A histidine in a loop of the DUF2577 domain-containing protein from Chengkuizengella marina, just past a helical stretch bearing a phenylalanine, marked the site addressed here by an antibody Fv. All structures and outcomes described below were computed, and none was measured in an experiment.

Target sequence: MKNIDKLAQMFKERENQDYIGVTIGNVISTSPLRISYGQSVILESRHLVISKTFFNSHAEKGDKVMMMPDNKLKKWYVIDTVVSM

Starting Fv: VH: EVQLQQSGAELVKPGASVKLSCTASGFILKDYQMHWVKQRPEQGLEWIGRILAAFDVRKYDPKFQGKATITADTSSNAAYLQLSSLTSEDTAVYFCARLGDGLDYWGQGTLVTVSS VL: DIVLTQSPASLAVSLGQRATISCRASESDDYKAAELFHWYQQKPGQPPKLLIYRASTLASGIPTRFSGSGSRTDFTLTINPVEADDVATYYCQQLSKKPDAFGGGTKLEIK

Predicted complex (target, then binder):
């Protein structure tokens, strides 16, 4: 089971109101696109929806991105790179 | 084992269109940015555009807007470059390349010759 | 648009000597320019081959006599020592939020 699937299962099992919301991902690779959430979750193209702004920016490994998941943690929406943390 | 195989040379008349193919093996094409590059005889490299097929997004150099159309077919693991309204200025070798850390794998190139 | 100006356009170097190729960008994204800057080698009849990525990192299989440096708008490729196999044309590339750009090329010959 991939770590993203484990995260979704844990959230479902807790039955609580603590949704992830807007969060920061780290670009691990840009081609192929891989973004980490936290220490152990890797998001790949099948998990992602990207903005045209993000695509046009030529993000680089190590960049941080503003993103948010849907309620079922099936898709993660990558909004743009961010410059402060 | 990563390879990009491009279609064969084309001899075409002015005003025609041509569609060039770039078939990937050893990796899943849709997950990588695929770039197209033009090289006229005895000239340098010109960037045409790029596609990220998994998200169906593409970007072109403005000089190639209306001239070039970049597409991909995930079922055949291939990318395509269509060139329309061909003129002698379009006579060149056309390369596809994969973006990794830089353009790390290139096709062998396809020569397009536009002659009357 | 970003214009990359390579100098010299051609260069003749004796075997065993040092070759230096310059690439200057007309503008830069100051904090990421080097991360999106690459060098390629192209021999006649062949596609380009990646030499150096992110300005200074050698691509797989590239000998250590190739090196790259620079930041912002000024980048340098150094070949030391030059060998006969290095006869080729060298191109710089800048990936960008604007159209991606290649330099005009530098042809290296042995004198």
């Amino acid at each position: 089971m991939k770590n993203i699937d484990k995260l979704a299962q844990m959230f479902k099992e807790r039955e609580n109101q603590d949704y992830i919301g807007v969060t920061i991902g780290n670009v691990i690779s840009t081609s192929p696109l891989r973004i980490s959430y936290g220490q152990s979750v890797i998001l790949e193209s099948r998990h992602l929806v990207i903005s045209k702004t993000f695509f046009n920016s030529h993000a680089e490994k190590g960049d941080k991105v503003m993103m948010m998941p849907d309620n079922k943690l099936k898709k993660w929406y990558v909004i743009d790179t961010v410059v402060s943390m | 084992e990563v390879q990009l195989q491009q279609s064969g040379a084309e001899l075409v008349k002015p005003g025609a269109s041509v569609k060039l193919s770039c078939t990937a093996s050893g990796f899943i094409l849709k997950d990588y940015q695929m770039h197209w590059v033009k090289q006229r005889p005895e000239q340098g490299l010109e960037w045409i555009g790029r596609i990220l097929a998994a998200f169906d997004v593409r970007k072109y150099d403005p000089k190639f807007q209306g001239k070039a159309t970049i597409t991909a077919d995930t079922s055949s693991n291939a990318a395509y470059l269509q060139l329309s309204s061909l003129t002698s200025e379009d006579t060149a070798v056309y390369f596809c390349a994969r973006l990794g850390d830089g353009l790390d794998y290139w096709g062998q190139g396809t020569l397009v010759t536009v002659s009357s | 648009d970003i214009v990359l100006t390579q100098s010299p356009a051609s260069l003749a170097v004796s075997l065993g000597q040092r070759a230096t190729i310059s690439c200057r960008a007309s503008e830069s994204d100051d904090y990421k320019a080097a991360e999106l800057f690459h060098w390629y080698q192209q021999k006649p009849g062949q596609p380009p081959k990646l030499l150096i990525y992110r300005a200074s990192t050698l691509a797989s299989g590239i000998p250590t006599r190739f090196s790259g440096s620079g930041s912002r708008t000024d980048f340098t490729l150094t070949i030391n020592p030059v060998e006969a196999d290095d006869v080729a044309t060298y191109y710089c590339q800048q990936l960008s939020k604007k159209p991606d750009a290649f330099g005009g090329g530098t042809k290296l010959e042995i004198k």

Residues were numbered sequentially along each chain rather than by an antibody scheme, and binder residues are labelled VH or VL. Each mutant was compared with the parent, meaning the best design at that point.

In the starting complex, target His58 was surrounded by VH Arg50 and by VL Leu36, Leu95 and Asp100. Target Phe55 lay against VH Arg50, Leu52 and Val57, while the binder's own VH Phe55 rested on a largely hydrophobic patch including target Leu33, Leu48 and Ile50. CDR-H1 met target Ser31, Pro32 and Ser45, and VL Lys32 and Arg54 formed salt bridges with target Asp63 and Glu60, respectively.

Serine in place of VL Glu35, in CDR-L1, left the ranking about the same. The glutamate had packed against target Glu60, and the serine hydrogen-bonded to it instead. Separating like charges in this way is chemically reasonable, but it brought no clear benefit in this background, and the parent was retained.

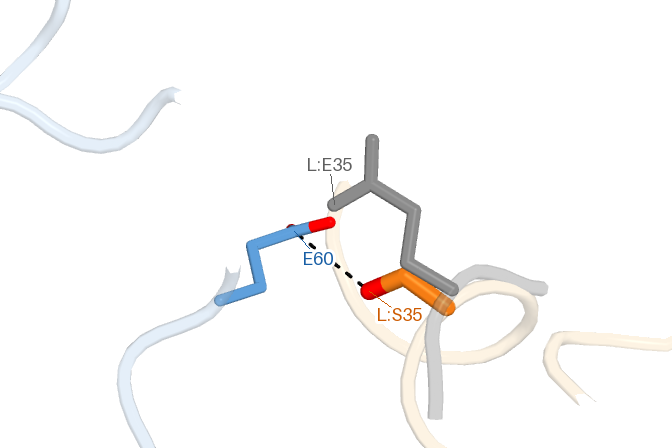
Serine in place of VL Glu35 beside target Glu60, with the old side chain in gray, the new one in orange and the target in blue. Dashes in these pictures mark polar contacts in a single prediction; the text follows the consensus of the predictions, so the two can differ.

Glutamate in place of VL Tyr31, also in CDR-L1, made little difference to predicted binding. The tyrosine had only grazed target Val83, and the glutamate found no lasting partner. The position was probably too peripheral to matter much, and the edit was not kept.

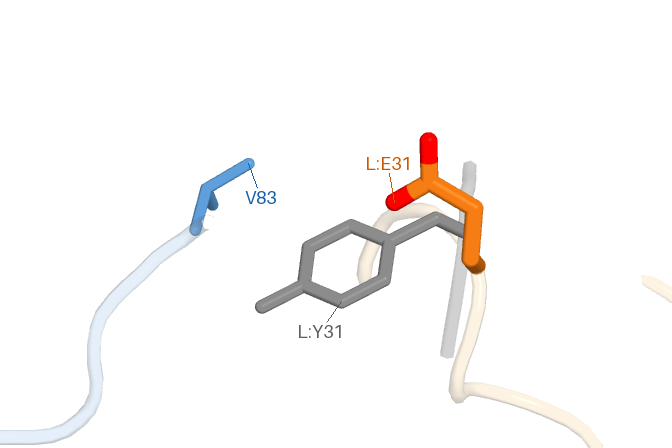
Glutamate in place of VL Tyr31, with target Val83.

The mutant with tyrosine in place of VL Leu36 ranked lower and was set aside. This CDR-L1 leucine had packed against target His58 and Glu60. Tyrosine stayed against Glu60 but exchanged the His58 packing for a hydrogen bond to that residue's backbone, and the backbone of VL Ser96 also bonded to His58. A rigid aromatic ring may have fitted this space poorly enough to outweigh the added bonds.

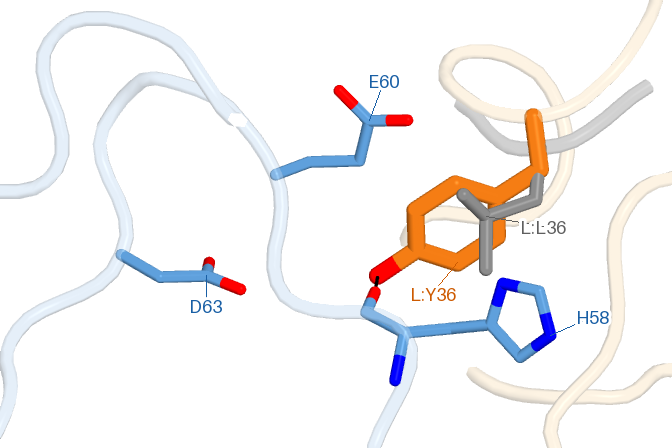
Tyrosine in place of VL Leu36, with target His58, Glu60 and Asp63.

Alanine in place of VL Leu36 ranked about level with the parent, which was retained. The small side chain still reached target His58 and Glu60. Target His58 lost its contacts with VH Arg50 and its hydrogen bond with VL Asp100, but gained a bond to the backbone of VL Leu95, while VH Gln33 settled against target Ser31. These shifts may have offset one another, and the bulk of leucine appeared dispensable.

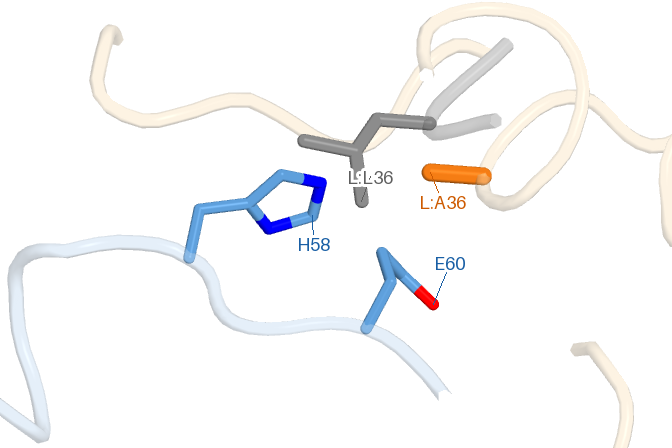
Alanine in place of VL Leu36, with target His58 and Glu60.

Aspartate in place of VH Gly100, in CDR-H3, was predicted to improve binding, and this mutant became the parent. Neither residue did more than brush target Ser31, and the differences lay elsewhere. In CDR-H1, VH Asp31 gave up its hydrogen bond to target Ser45 and replaced VH Tyr32 against target Pro32, while VH Gln33 traded its backbone bond to target Ser31 for contact with target Phe55. The backbone of VL Ser96 also bonded to target His58. Because glycine is unusually flexible, replacing it may have constrained CDR-H3 and indirectly reseated the neighbouring loops.

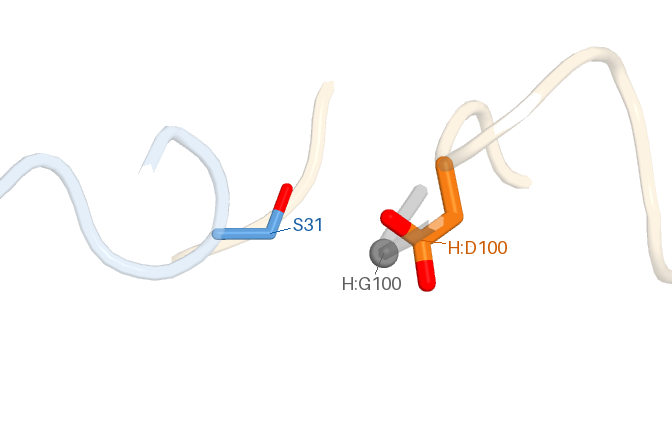
Aspartate in place of VH Gly100, with target Ser31.

With glutamine in place of VH Lys59, in CDR-H2, predicted binding was much weaker, and the edit was discarded. The lysine had lain against target Asn56, whereas glutamine made only glancing contact with target Phe55, Asn56 and His58. The salt bridge from VL Arg54 to target Glu60 disappeared, and CDR-H1 reverted to its starting contacts. The long lysine side chain may therefore have helped set the position of the whole Fv.

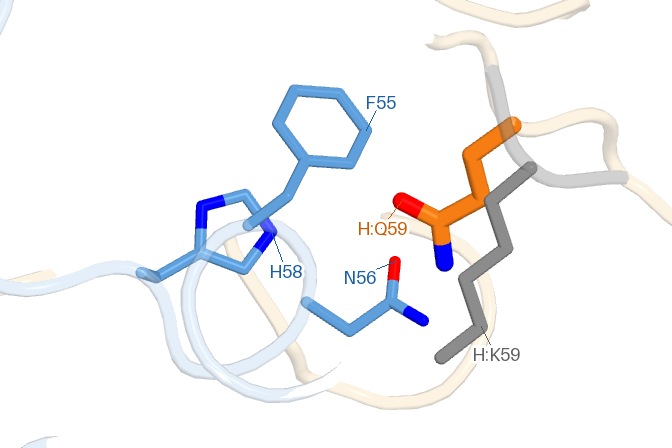
Glutamine in place of VH Lys59, with target Phe55, Asn56 and His58.

Leucine in place of VH Asp31, in CDR-H1, was inferior by the score and was not kept. Leucine rested against target Pro32 just as aspartate had. A hydrophobic side chain might seem the natural partner for a proline ring, and the contacts did not explain the decline.

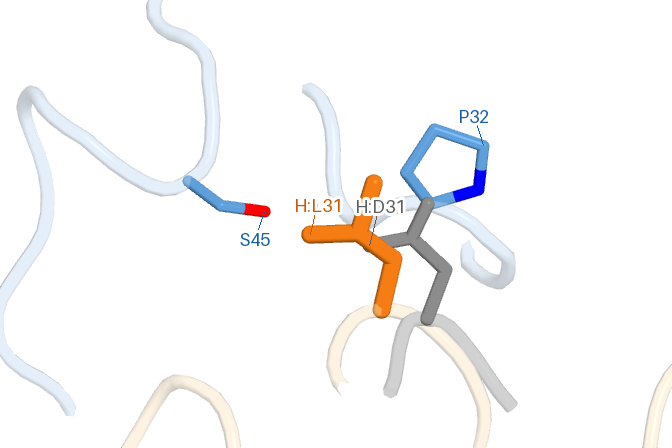
Leucine in place of VH Asp31, with target Pro32 and Ser45.

Serine in place of VH Asp31 also ranked lower, leaving the parent unchanged. Contact with target Pro32 again persisted. Since both a hydrophobic and a small polar replacement fell short, the carboxylate itself may have mattered, perhaps through longer-range electrostatics or the shape of the loop.

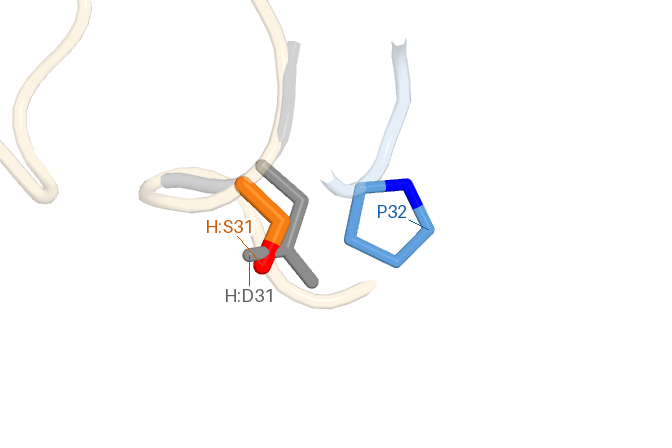
Serine in place of VH Asp31, with target Pro32.

Serine in place of VL Glu35, now made in the parent carrying VH Asp100, was superior by the score and was carried forward. In this parent the glutamate sat close to the like charge of target Asp63. Serine removed that pairing and hydrogen-bonded to target Glu60. The same bond had formed earlier without benefit, so relief of repulsion in the reseated interface was the likelier cause.

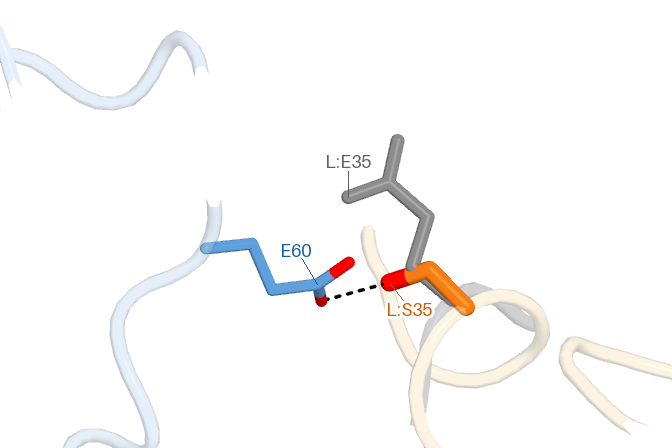
Serine in place of VL Glu35 in the VH Asp100 background, with target Glu60.

Asparagine in place of VH Gln33, in CDR-H1, gave stronger predicted binding, and this mutant became the parent. Glutamine had packed against target Phe55, which the shorter amide scarcely reached. VH Arg50 lost its hydrogen bond to target His58, while the backbone of VH Arg58 gained one to target Lys52. Trimming the side chain may have given CDR-H2 room to settle along the helical part of the site.

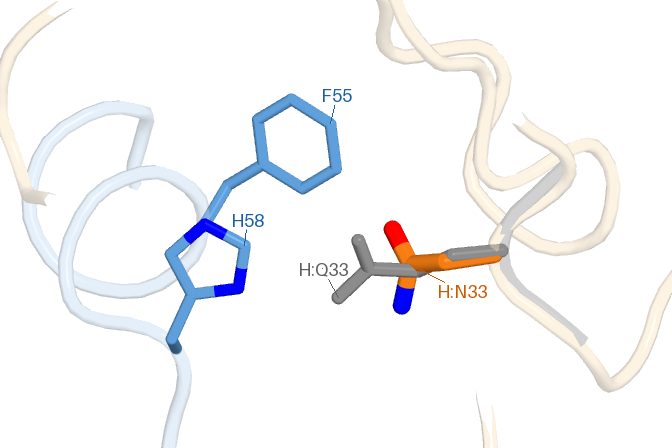
Asparagine in place of VH Gln33, with target Phe55 and His58.

Isoleucine in place of VH Asn33 was predicted to impair binding, so asparagine stayed. Isoleucine restored packing against target Phe55, but VH Arg50 shifted its hydrogen bonding from the backbone of that residue to target Asn56 and His58. The bond from VH Arg58 to target Lys52 was lost, as was the contact of VL Leu36 with target Glu60. Taken with glutamine, this suggested that pressing on target Phe55 from this position disturbed a more favorable CDR-H2 arrangement.

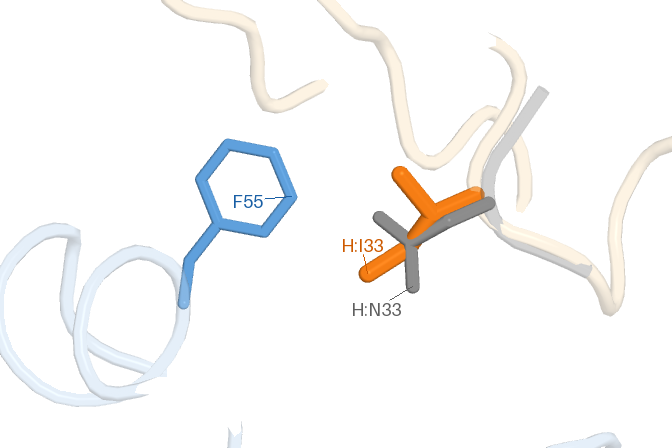
Isoleucine in place of VH Asn33, with target Phe55.

Leucine in place of VH Asp100 was roughly equivalent by the score and was not adopted. Like aspartate, it only skimmed target Ser31, although VL Lys32 gained a hydrogen bond to the backbone of target Ser57. That such different side chains fared alike suggested that the earlier gain at this CDR-H3 position came from removing glycine rather than from adding charge.

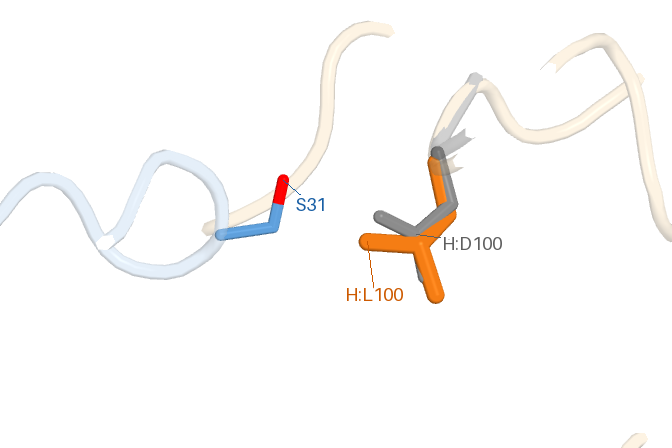
Leucine in place of VH Asp100, with target Ser31.

The mutant with serine in place of VH Arg50, in CDR-H2, ranked far lower and was dropped. Arginine had hydrogen-bonded to the backbone of target Phe55 while lying against both Phe55 and His58, whereas serine hardly reached Phe55. VH Asn33 moved against target Phe55 and VH Lys59 bonded to target His58, but the bond from VH Arg58 to target Lys52 was lost. The neighbours apparently could not substitute for a long side chain spanning both rings.

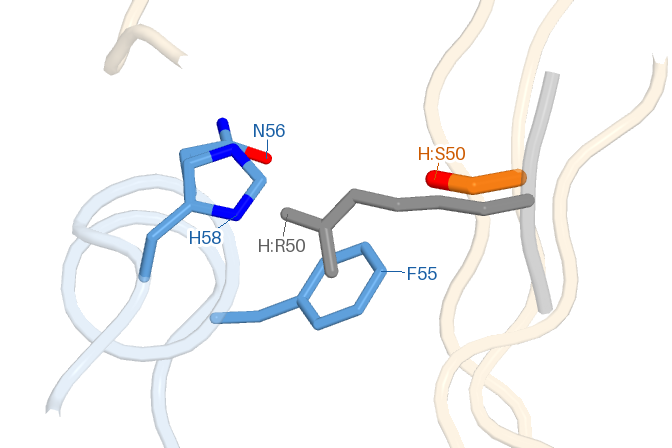
Serine in place of VH Arg50, with target Phe55, Asn56 and His58.

Lysine in place of VH Arg50 weakened predicted binding, and the parent stood. Lysine kept the packing against target Phe55 but neither the bond to its backbone nor the contact with target His58. VH Arg58 also parted from target Lys52, and VL Leu36 from target Glu60. The penalty was smaller than with serine, suggesting that length and charge supplied part of arginine's contribution and that the rest depended on its flat, hydrogen-bonding guanidinium group.

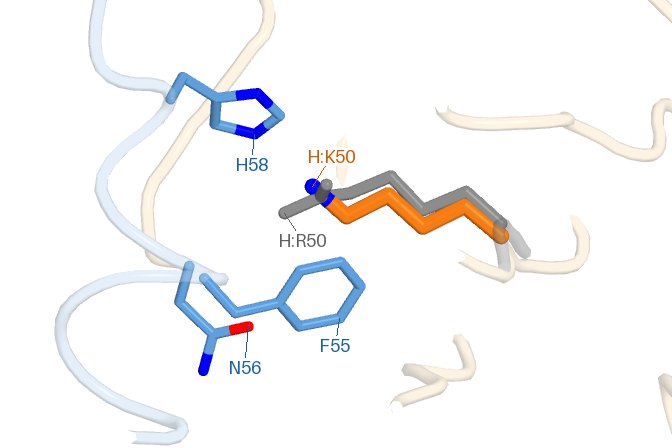
Lysine in place of VH Arg50, with target Phe55, Asn56 and His58.

Arginine in place of VL Leu36 left predicted binding essentially unchanged and was not carried forward. It preserved leucine's packing against target His58, formed a salt bridge with target Glu60 and hydrogen-bonded to the backbones of target Ser57 and His58. The cost of desolvating and ordering a long charged side chain may have cancelled these gains. Unlike tyrosine, both alanine and arginine had kept the His58 packing, which could explain why they were tolerated.

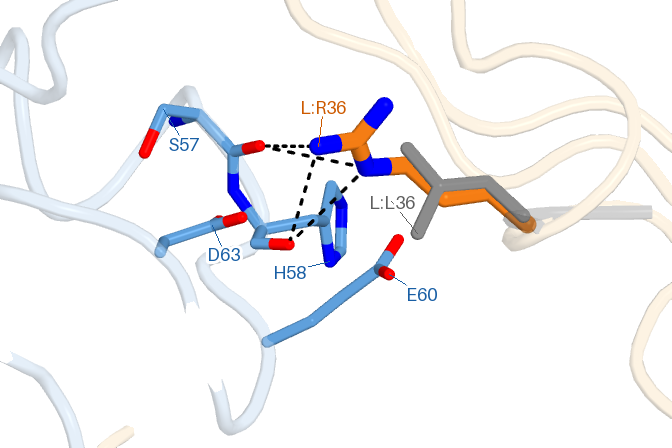
Arginine in place of VL Leu36, with target Ser57, His58, Glu60 and Asp63.

Glycine in place of VL Leu95, in CDR-L3, was far inferior by the score and was rejected. Leucine had supported target His58, with which glycine made almost no contact. VH Arg58 lost its bond to target Lys52, VH Lys59 left target Asn56, and CDR-H1 returned to its starting pattern, much as in the VH Lys59 mutant. Removing this support, and perhaps loosening the loop, appeared to shift the interface well beyond the edited position.

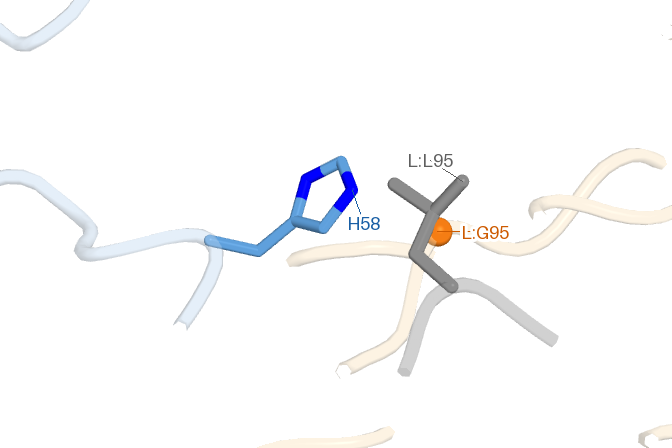
Glycine in place of VL Leu95, with target His58.

The best design overall carried aspartate in place of VH Gly100, serine in place of VL Glu35 and asparagine in place of VH Gln33. It ranked far higher than the starting Fv, and its interface was predicted with confidence.

Final Fv: VH: EVQLQQSGAELVKPGASVKLSCTASGFILKDYNMHWVKQRPEQGLEWIGRILAAFDVRKYDPKFQGKATITADTSSNAAYLQLSSLTSEDTAVYFCARLDDGLDYWGQGTLVTVSS VL: DIVLTQSPASLAVSLGQRATISCRASESDDYKAASLFHWYQQKPGQPPKLLIYRASTLASGIPTRFSGSGSRTDFTLTINPVEADDVATYYCQQLSKKPDAFGGGTKLEIK

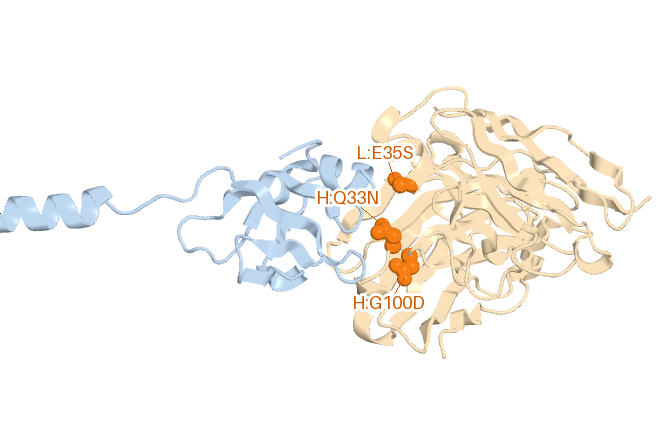
The whole final complex, with the target in pale blue, the binder in pale orange and the side chains that differ from the start as orange spheres.

Overall, the predictions favored a binder that enclosed target Phe55 and His58, with arginine at VH 50 spanning both rings, leucine at VL 95 supporting the histidine and lysine at VH 59 alongside target Asn56. Shortening these side chains brought the largest losses. VH Leu52, Phe55 and Val57 supplied hydrophobic packing, VL Lys32 paired with target Asp63 and VL Asp100 bonded to target His58, although none of these was tested by an edit.

Around that core, the predictions favored aspartate at VH 31, the short amide of asparagine at VH 33, and aspartate or leucine rather than glycine at VH 100. Once that glycine was gone, they also favored a small neutral hydrogen-bonding residue at VL 35, facing target Glu60 and Asp63. They disfavored an acidic side chain close to target Asp63, larger residues at VH 33 pressing on target Phe55, and tyrosine at VL 36, where added hydrogen bonds brought no advantage over simple packing against target His58.